Designing a minibinder against a Hymenobacter STAS/SEC14 domain protein

The site on this STAS/SEC14 domain-containing protein from Hymenobacter mixes greasy and charged chemistry. A helix displays leucines and a tyrosine among arginines and an aspartate, with polar loops nearby. A binder must cover the hydrophobic surface without stranding the charges.

Target sequence: MSSAPEVVSYENEAGSLYSLPAGYLHLVWQTGPPRPEKAMREVFEQALQLLQQTGYPRLLTDHRQLTTYGDDVVGWLLADWLPRVVPTRLLQRVALMGSSRLTVRLQADYLFREAGARYGLQSRCFGTGNMPEALTWLLSPP

Starting binder, 66 residues: MRRAEEVKKLSREEKKELAKEIIEKYGYGIPEEIERDVGMSLQEILDLFFEFEDELEEFEEELERR

The two are predicted to dock like this:
Amino acid sequence: MSSAPEVVSYENEAGSLYSLPAGYLHLVWQTGPPRPEKAMREVFEQALQLLQQTGYPRLLTDHRQLTTYGDDVVGWLLADWLPRVVPTRLLQRVALMGSSRLTVRLQADYLFREAGARYGLQSRCFGTGNMPEALTWLLSPP
Amino acid sequence: MRRAEEVKKLSREEKKELAKEIIEKYGYGIPEEIERDVGMSLQEILDLFFEFEDELEEFEEELERR
């Protein structure tokens, strides 16, 4: 039992964001309304605030229920959100649980390849059933 | 790169069928394997997926029910 699940920091129709005492943020995407781009961006804005408030630079993002990122969200993350959190060292490591949808997995791979190339973000993708492995890697020493 | 130039010449319907083939064949594949076997860069594949986003979402839902 590794988490204190009662600490929901933000939630909307696109997903839920948690701060965990082990020293990481947990973002769970869920199937939402069609075209959830605005709601997804709001979750990321709240995640930025939480990175600042906690000082925890590690994020677990769970894509297992995510059906689309949408081109607008990927572009926005690369152009606006990531430049605010990675060069500033607010966010240093991301583990992601992969979606069952190939389209989402490839969007995420493109996003995190570019985040690594542009900003130096460390990331790794894990299969649907490999949450313990993802947490072990995410929480491992630098 | 053998498919990227051929894709530009495909009709809209042929592009949609190519996107479905990629999803069906590589549903559990990794990006590097997919790029190599398809002959398209990840960005080119994603441009194709975006063009048919609504249709492919329905297709993936159908595949999940199989």
């Amino acid at each position: 039992m590794s988490s204190a699940p009662e600490v929901v920091s933000y939630e909307n129709e696109a997903g839920s964001l948690y701060s965990l005492p082990a020293g990481y943020l947990h973002l769970v995407w869920q199937t939402g309304p069609p075209r959830p781009e605005k709601a997804m961006r709001e979750v990321f804005e709240q995640a930025l605030q939480l990175l600042q408030q906690t000082g925890y630079p590690r994020l677990l993002t769970d894509h297992r229920q995510l059906t689309t990122y949408g081109d607008d969200v990927v572009g926005w993350l690369l152009a606006d959100w990531l430049p605010r959190v990675v060069p500033t060292r607010l966010l240093q490591r991301v583990a992601l649980m992969g979606s069952s949808r190939l389209t989402v997995r490839l969007q995420a791979d493109y996003l995190f390849r570019e985040a690594g190339a542009r900003y130096g973000l460390q990331s790794r993708c894990f299969g649907t059933g490999n949450m313990p492995e993802a947490l072990t890697w995410l929480l491992s020493p630098p | 790169m053998r498919r990227a130039e051929e894709v530009k010449k495909l009709s809209r319907e042929e592009k949609k069928e190519l996107a479905k083939e990629i999803i069906e064949k590589y549903g559990y594949g990794i990006p590097e394997e997919i790029e190599r076997d398809v002959g398209m860069s990840l960005q080119e594949i994603l441009d194709l997926f975006f063009e048919f986003e609504d249709e492919l979402e329905e297709f993936e839902e159908e595949l999940e029910r199989r």

All structures and changes in binding here come from computation, not measurement. Each round edits the best design so far and is compared with it. Residues belong to the binder unless assigned to the target.

1. Is the G27Y+L46Y+E53Q variant predicted to be less sticky toward the target? Result: Yes, less sticky. Beforehand, loop residue G27 hydrogen-bonds through its backbone to target R105. In helix 3, L46 rests against target L106, Q107 and Y110, and E53 pairs with target R35. The variant cannot be placed reliably, so no single edit can be blamed.

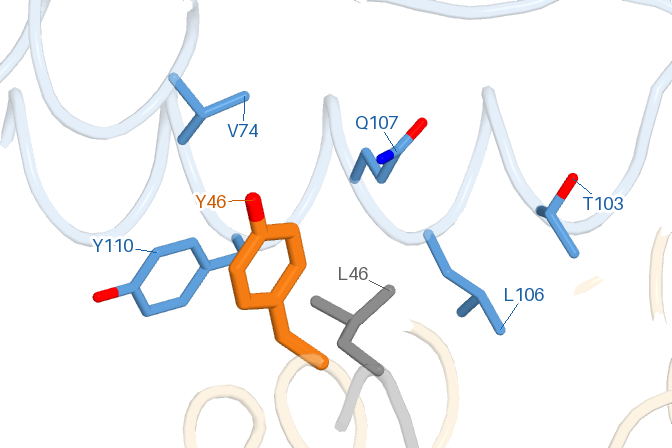
L46Y beside target L106, Q107 and Y110, with the old side chain gray, the new one orange and target residues blue. Dashes in these pictures mark polar contacts in a single prediction; the text goes by what most predictions agree on, which may be fewer bonds.

2. Would the Y28K variant improve our predicted hit? Result: No, it is a lateral change, and is not kept. Either side chain at this loop position only grazes target R105, which may explain the indifference.

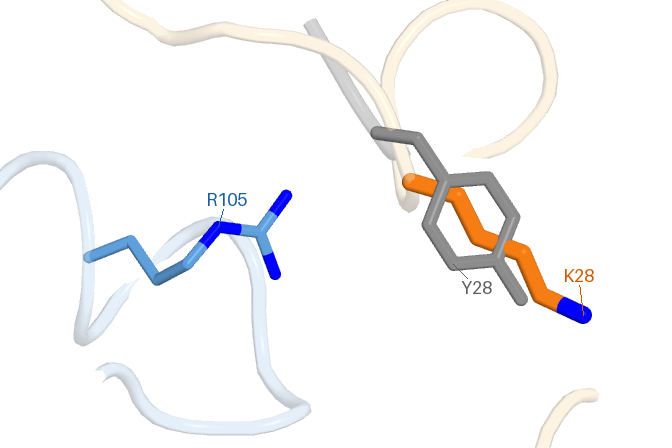
Y28K near target R105.

3. What is the expected affinity change for F50K? Result: An increase. In helix 3, F50 lies against target D71, whereas lysine forms a salt bridge with it, plausibly a better use of that carboxylate. The edit is carried forward.

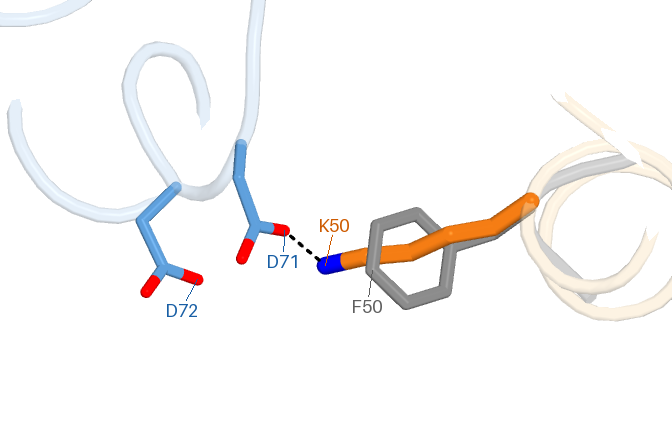
F50K with target D71 and D72.

4. Does K20L+V38L+K50F+E61D weaken predicted binding? Result: No, it strengthens it. The restored F50 trades the salt bridge to target D71 for packing against target Q107. In helix 3, D61 forms a salt bridge with target R101, which E61 only brushed. L20 and L38 make no lasting target contact. Credit cannot be divided, and all four edits are kept.

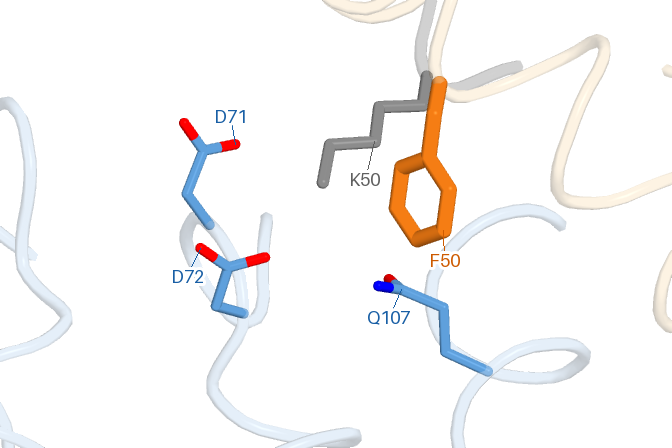
K50F with target D71, D72 and Q107.

5. Does D61N make the modelled binder less sticky? Result: No, about equally sticky. A hydrogen bond replaces the salt bridge to target R101, suggesting that a neutral polar partner suffices here. D61 stays.

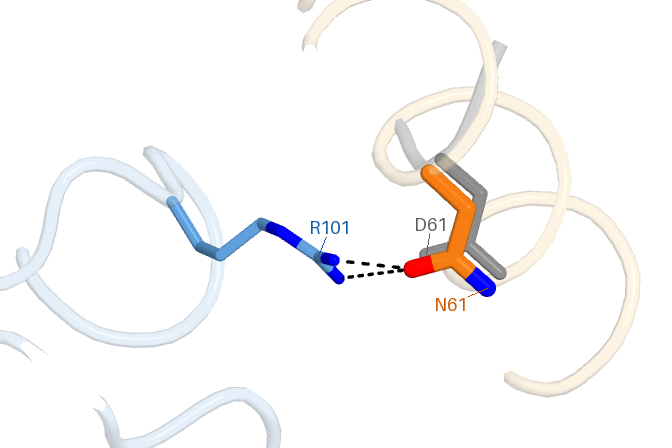
D61N beside target R101.

6. Would adopting I23W+I45F+D61Y improve the predicted hit? Result: No, a large setback. I23 in helix 1 sits against target T103, I45 in helix 3 skims target L106, and D61 pairs with target R101. Three aromatic replacements may crowd the interface, but there is no dependable pose to confirm this.

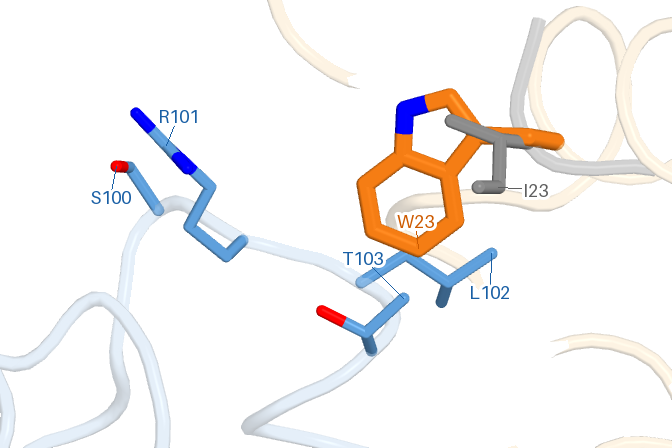
I23W near target L102 and T103, with the variant laid onto the earlier pose.

7. How is affinity expected to change with P31A+E32K+L42Y? Result: A large decrease. P31 in helix 2 and L42 in helix 3 both cover target L106 and D109, while E32 forms a salt bridge with target R113. The variant's placement is uncertain. Lysine facing arginine could be repulsive, though that edit is not isolated.

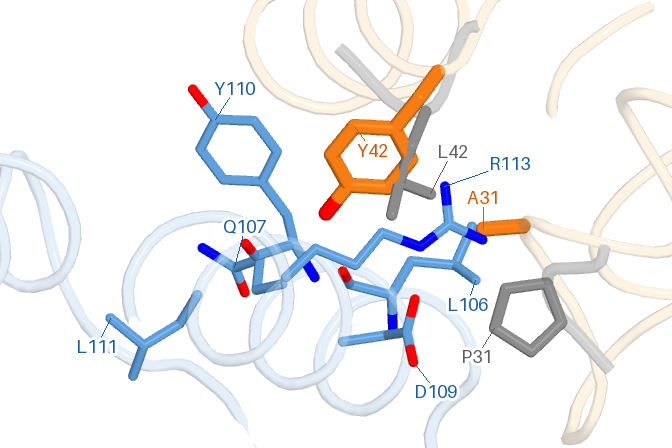
L42Y and P31A near target L106, D109, Y110 and R113, with the variant laid onto the earlier pose.

8. Does L42H+E53S+D61G weaken computed binding? Result: Yes, greatly, and no trustworthy pose emerges. Histidine replaces a leucine lying across target L106, D109, Y110 and R113, and glycine removes a partner for target R101. E53 only grazes target T68 and D71 beforehand. Poorer packing and a less stable helix 3 are both possible causes.

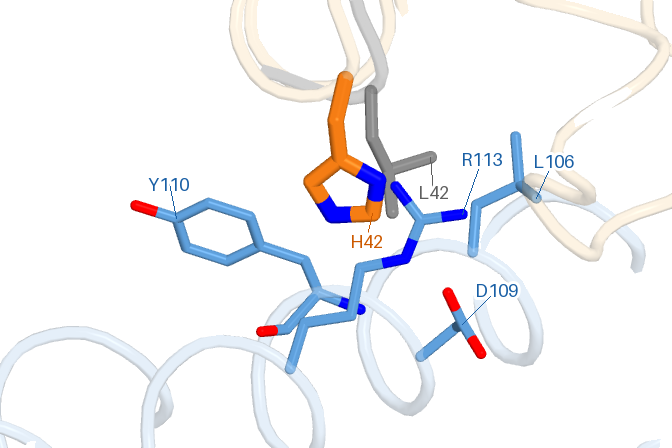
L42H near target L106, D109, Y110 and R113, with the variant laid onto the earlier pose.

9. Is E32D+L56A+E60N predicted to be less sticky? Result: Yes, much less. E32 reaches target R113, and L56 just brushes target T103. E60, in helix 3, hydrogen-bonds to target T103 and the backbone of target L102. Shorter side chains may fall short of these partners, but the variant's position is unresolved.

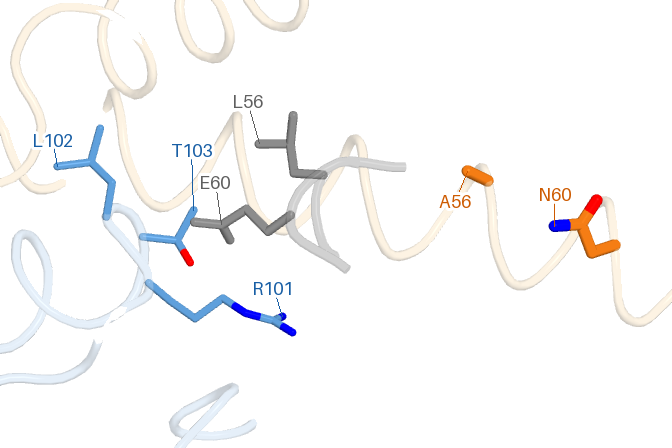
E60N and L56A near target R101, L102 and T103, with the variant laid onto the earlier pose.

10. Would switching to E35Q+L46Y+E57V improve the predicted hit? Result: Yes, a large improvement. Where L46 only packed, Y46 hydrogen-bonds to target D109 and R113 while lying against target D109 and Y110. V57 in helix 3 rests on target T68 and bonds through its backbone to target R101, which E57 hardly reached. Q35 gives up the helix 2 salt bridge to target R113. All three edits are kept. L46Y also appears in round 1, so a group's outcome need not describe each member.

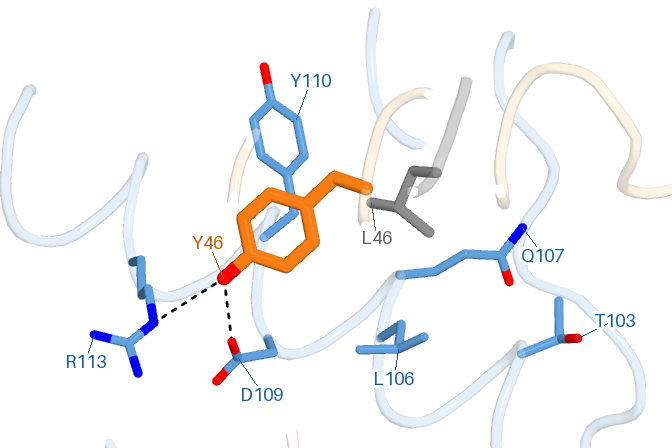
L46Y with target L106, D109, Y110 and R113.

11. What affinity change is expected for Y46L+V57A+E60H? Result: A large decrease. The edits remove the tyrosine that bonds to target D109 and R113, trim the valine on target T68, and replace the glutamate that bonds to target L102 and T103. Any could matter, and the variant has no reliable pose.

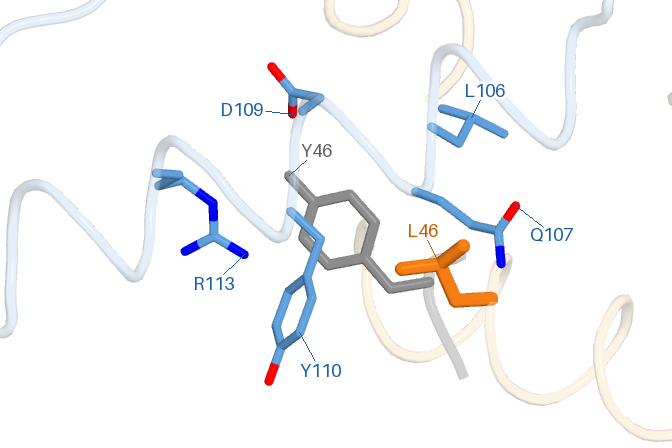
Y46L near target D109, Y110 and R113.

12. Does E60P weaken predicted binding? Result: Yes, severely, leaving the placement in doubt. Proline cannot reproduce glutamate's hydrogen bonds to target T103 and the backbone of target L102. It may also distort helix 3, so the cost may not be the lost bonds alone.

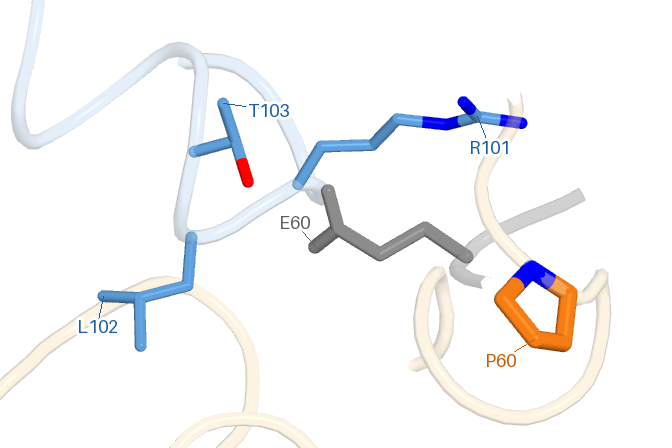
E60P near target R101, L102 and T103, with the variant laid onto the earlier pose.

13. With Y46L alone, is the modelled binder less sticky? Result: Yes, far less. Leucine returns to packing against target L106, Q107 and Y110, and the hydrogen bonds to target D109 and R113 disappear. This isolates position 46 as important. Tyrosine probably suits it because the ring covers surface while the hydroxyl serves the charged neighbours.

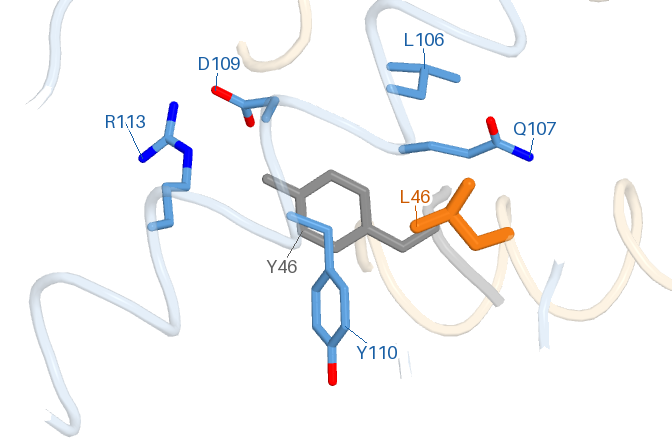
Y46L with target L106, Q107, D109, Y110 and R113.

14. Would I23L+P31L+F50Y+D61K improve our predicted hit? Result: No, a major setback. F50 by now nestles among target D71, V74, Q107 and Y110, where a hydroxyl may not fit. K61 puts a positive charge where aspartate paired with target R101. P31 loses the ring that touched target L106, while I23 had only marginal contact. Without a credible pose, the causes remain conjecture.

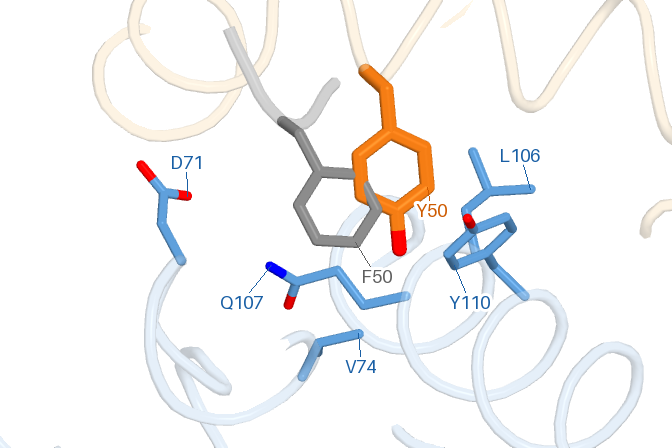
F50Y near target D71, V74, Q107 and Y110.

15. What is the expected affinity change for E53V? Result: A large decrease, with no well-defined pose. E53 now lies against target G70 and hydrogen-bonds to the backbone of target D71. Valine's side chain cannot make that bond, and probably suits this polar spot poorly.

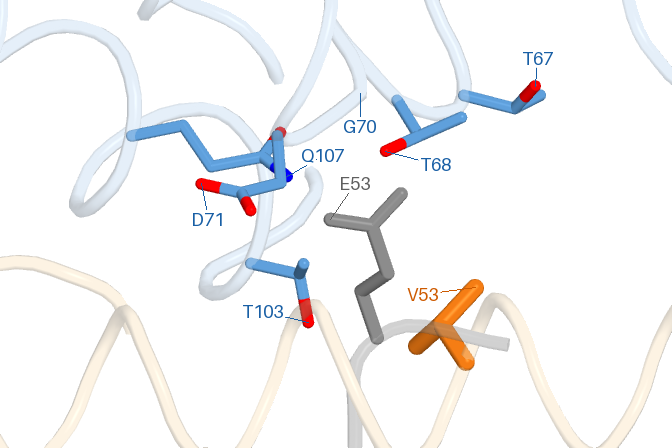
E53V near target T68, G70 and D71, with the variant laid onto the earlier pose.

16. Does Y26R+F49Y+V57I weaken computed binding? Result: Yes, markedly. In helix 3, Y49 keeps phenylalanine's contacts with target T103 and L106 but loses target L102, and I57 only skims target T68. R26 in helix 1 loses an already faint contact. F50 also comes away from target D71, V74 and Q107, suggesting that the larger side chains disturb how helix 3 sits.

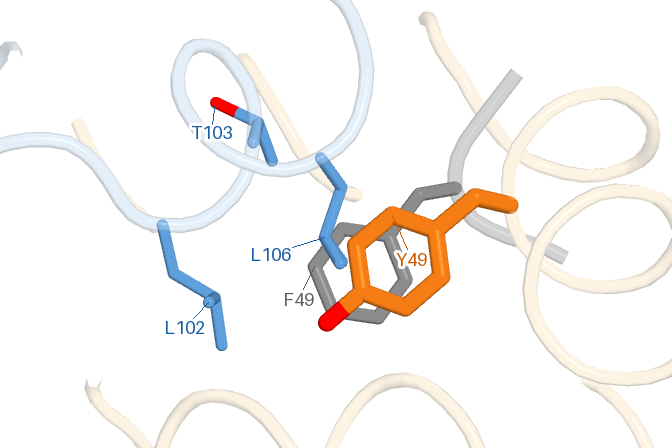
F49Y with target L102, T103 and L106.

17. Is the E33K variant predicted to be less sticky? Result: Yes, much less. Neither side chain at this helix 2 position holds a contact with the target, so the contacts do not explain the loss.

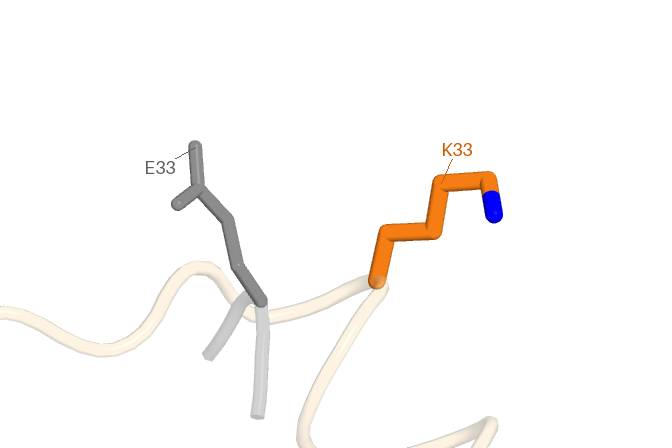
E33K, with the old binder laid onto the new pose and no target residue close enough to draw.

18. Would moving to R3K+I23V+E53N improve the predicted hit? Result: Yes, an improvement. N53 exchanges glutamate's contacts with target G70 and D71 for hydrogen bonds to target T68 and Q107, plausibly because an amide can both donate and accept. K3 has no lasting target contact, and V23 only brushes target L102. The edits are kept together, with none tested alone.

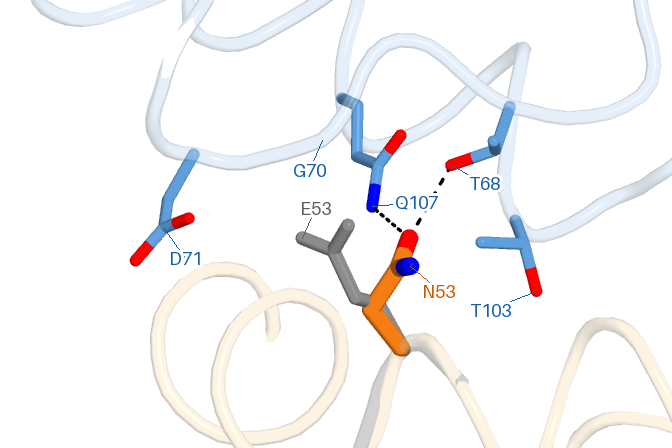
E53N with target T68, G70, D71 and Q107.

The round 18 design is the overall best, with a confidently modelled interface and much stronger predicted binding than the start. It carries R3K+K20L+I23V+E35Q+V38L+L46Y+E53N+E57V+E61D.

Final sequence: MRKAEEVKKLSREEKKELALEIVEKYGYGIPEEIQRDLGMSLQEIYDLFFEFNDELVEFEDELERR

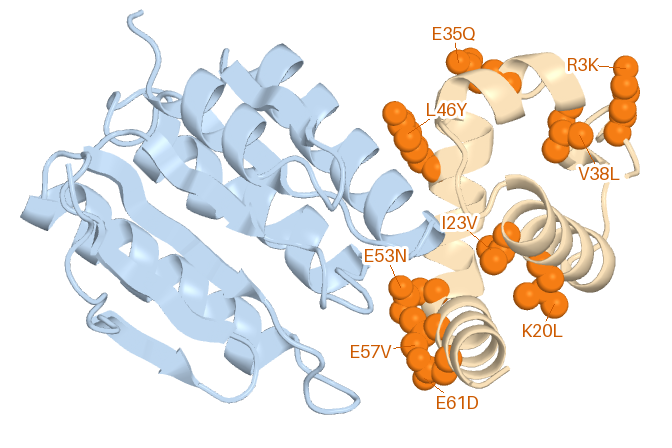
The whole final complex, with the target pale blue, the binder pale orange and side chains that differ from the start as orange spheres.

The predictions favor an interface carried mainly by helix 3. Tyrosine at 46, meeting target D109, Y110 and R113, has the clearest support. Around it, the best design uses nonpolar P31, I45 and F49 to cover target L106, F50 toward target V74 and Y110, and V57 on target T68. Polar side chains complete the fit: asparagine at 53 for target T68 and Q107, glutamate at 60 for target L102 and T103, and glutamate at 32 for target R113. D61 and E64 face target R101, though asparagine serves about as well at 61, and the G27 and G29 backbones hold target R105.

The predictions argue against leucine at 46, valine at 53, proline at 60 and, for unexplained reasons, lysine at 33. On the weaker evidence of grouped edits, they also discourage lysines facing the target's arginines and added bulk at 42, 49 and 50.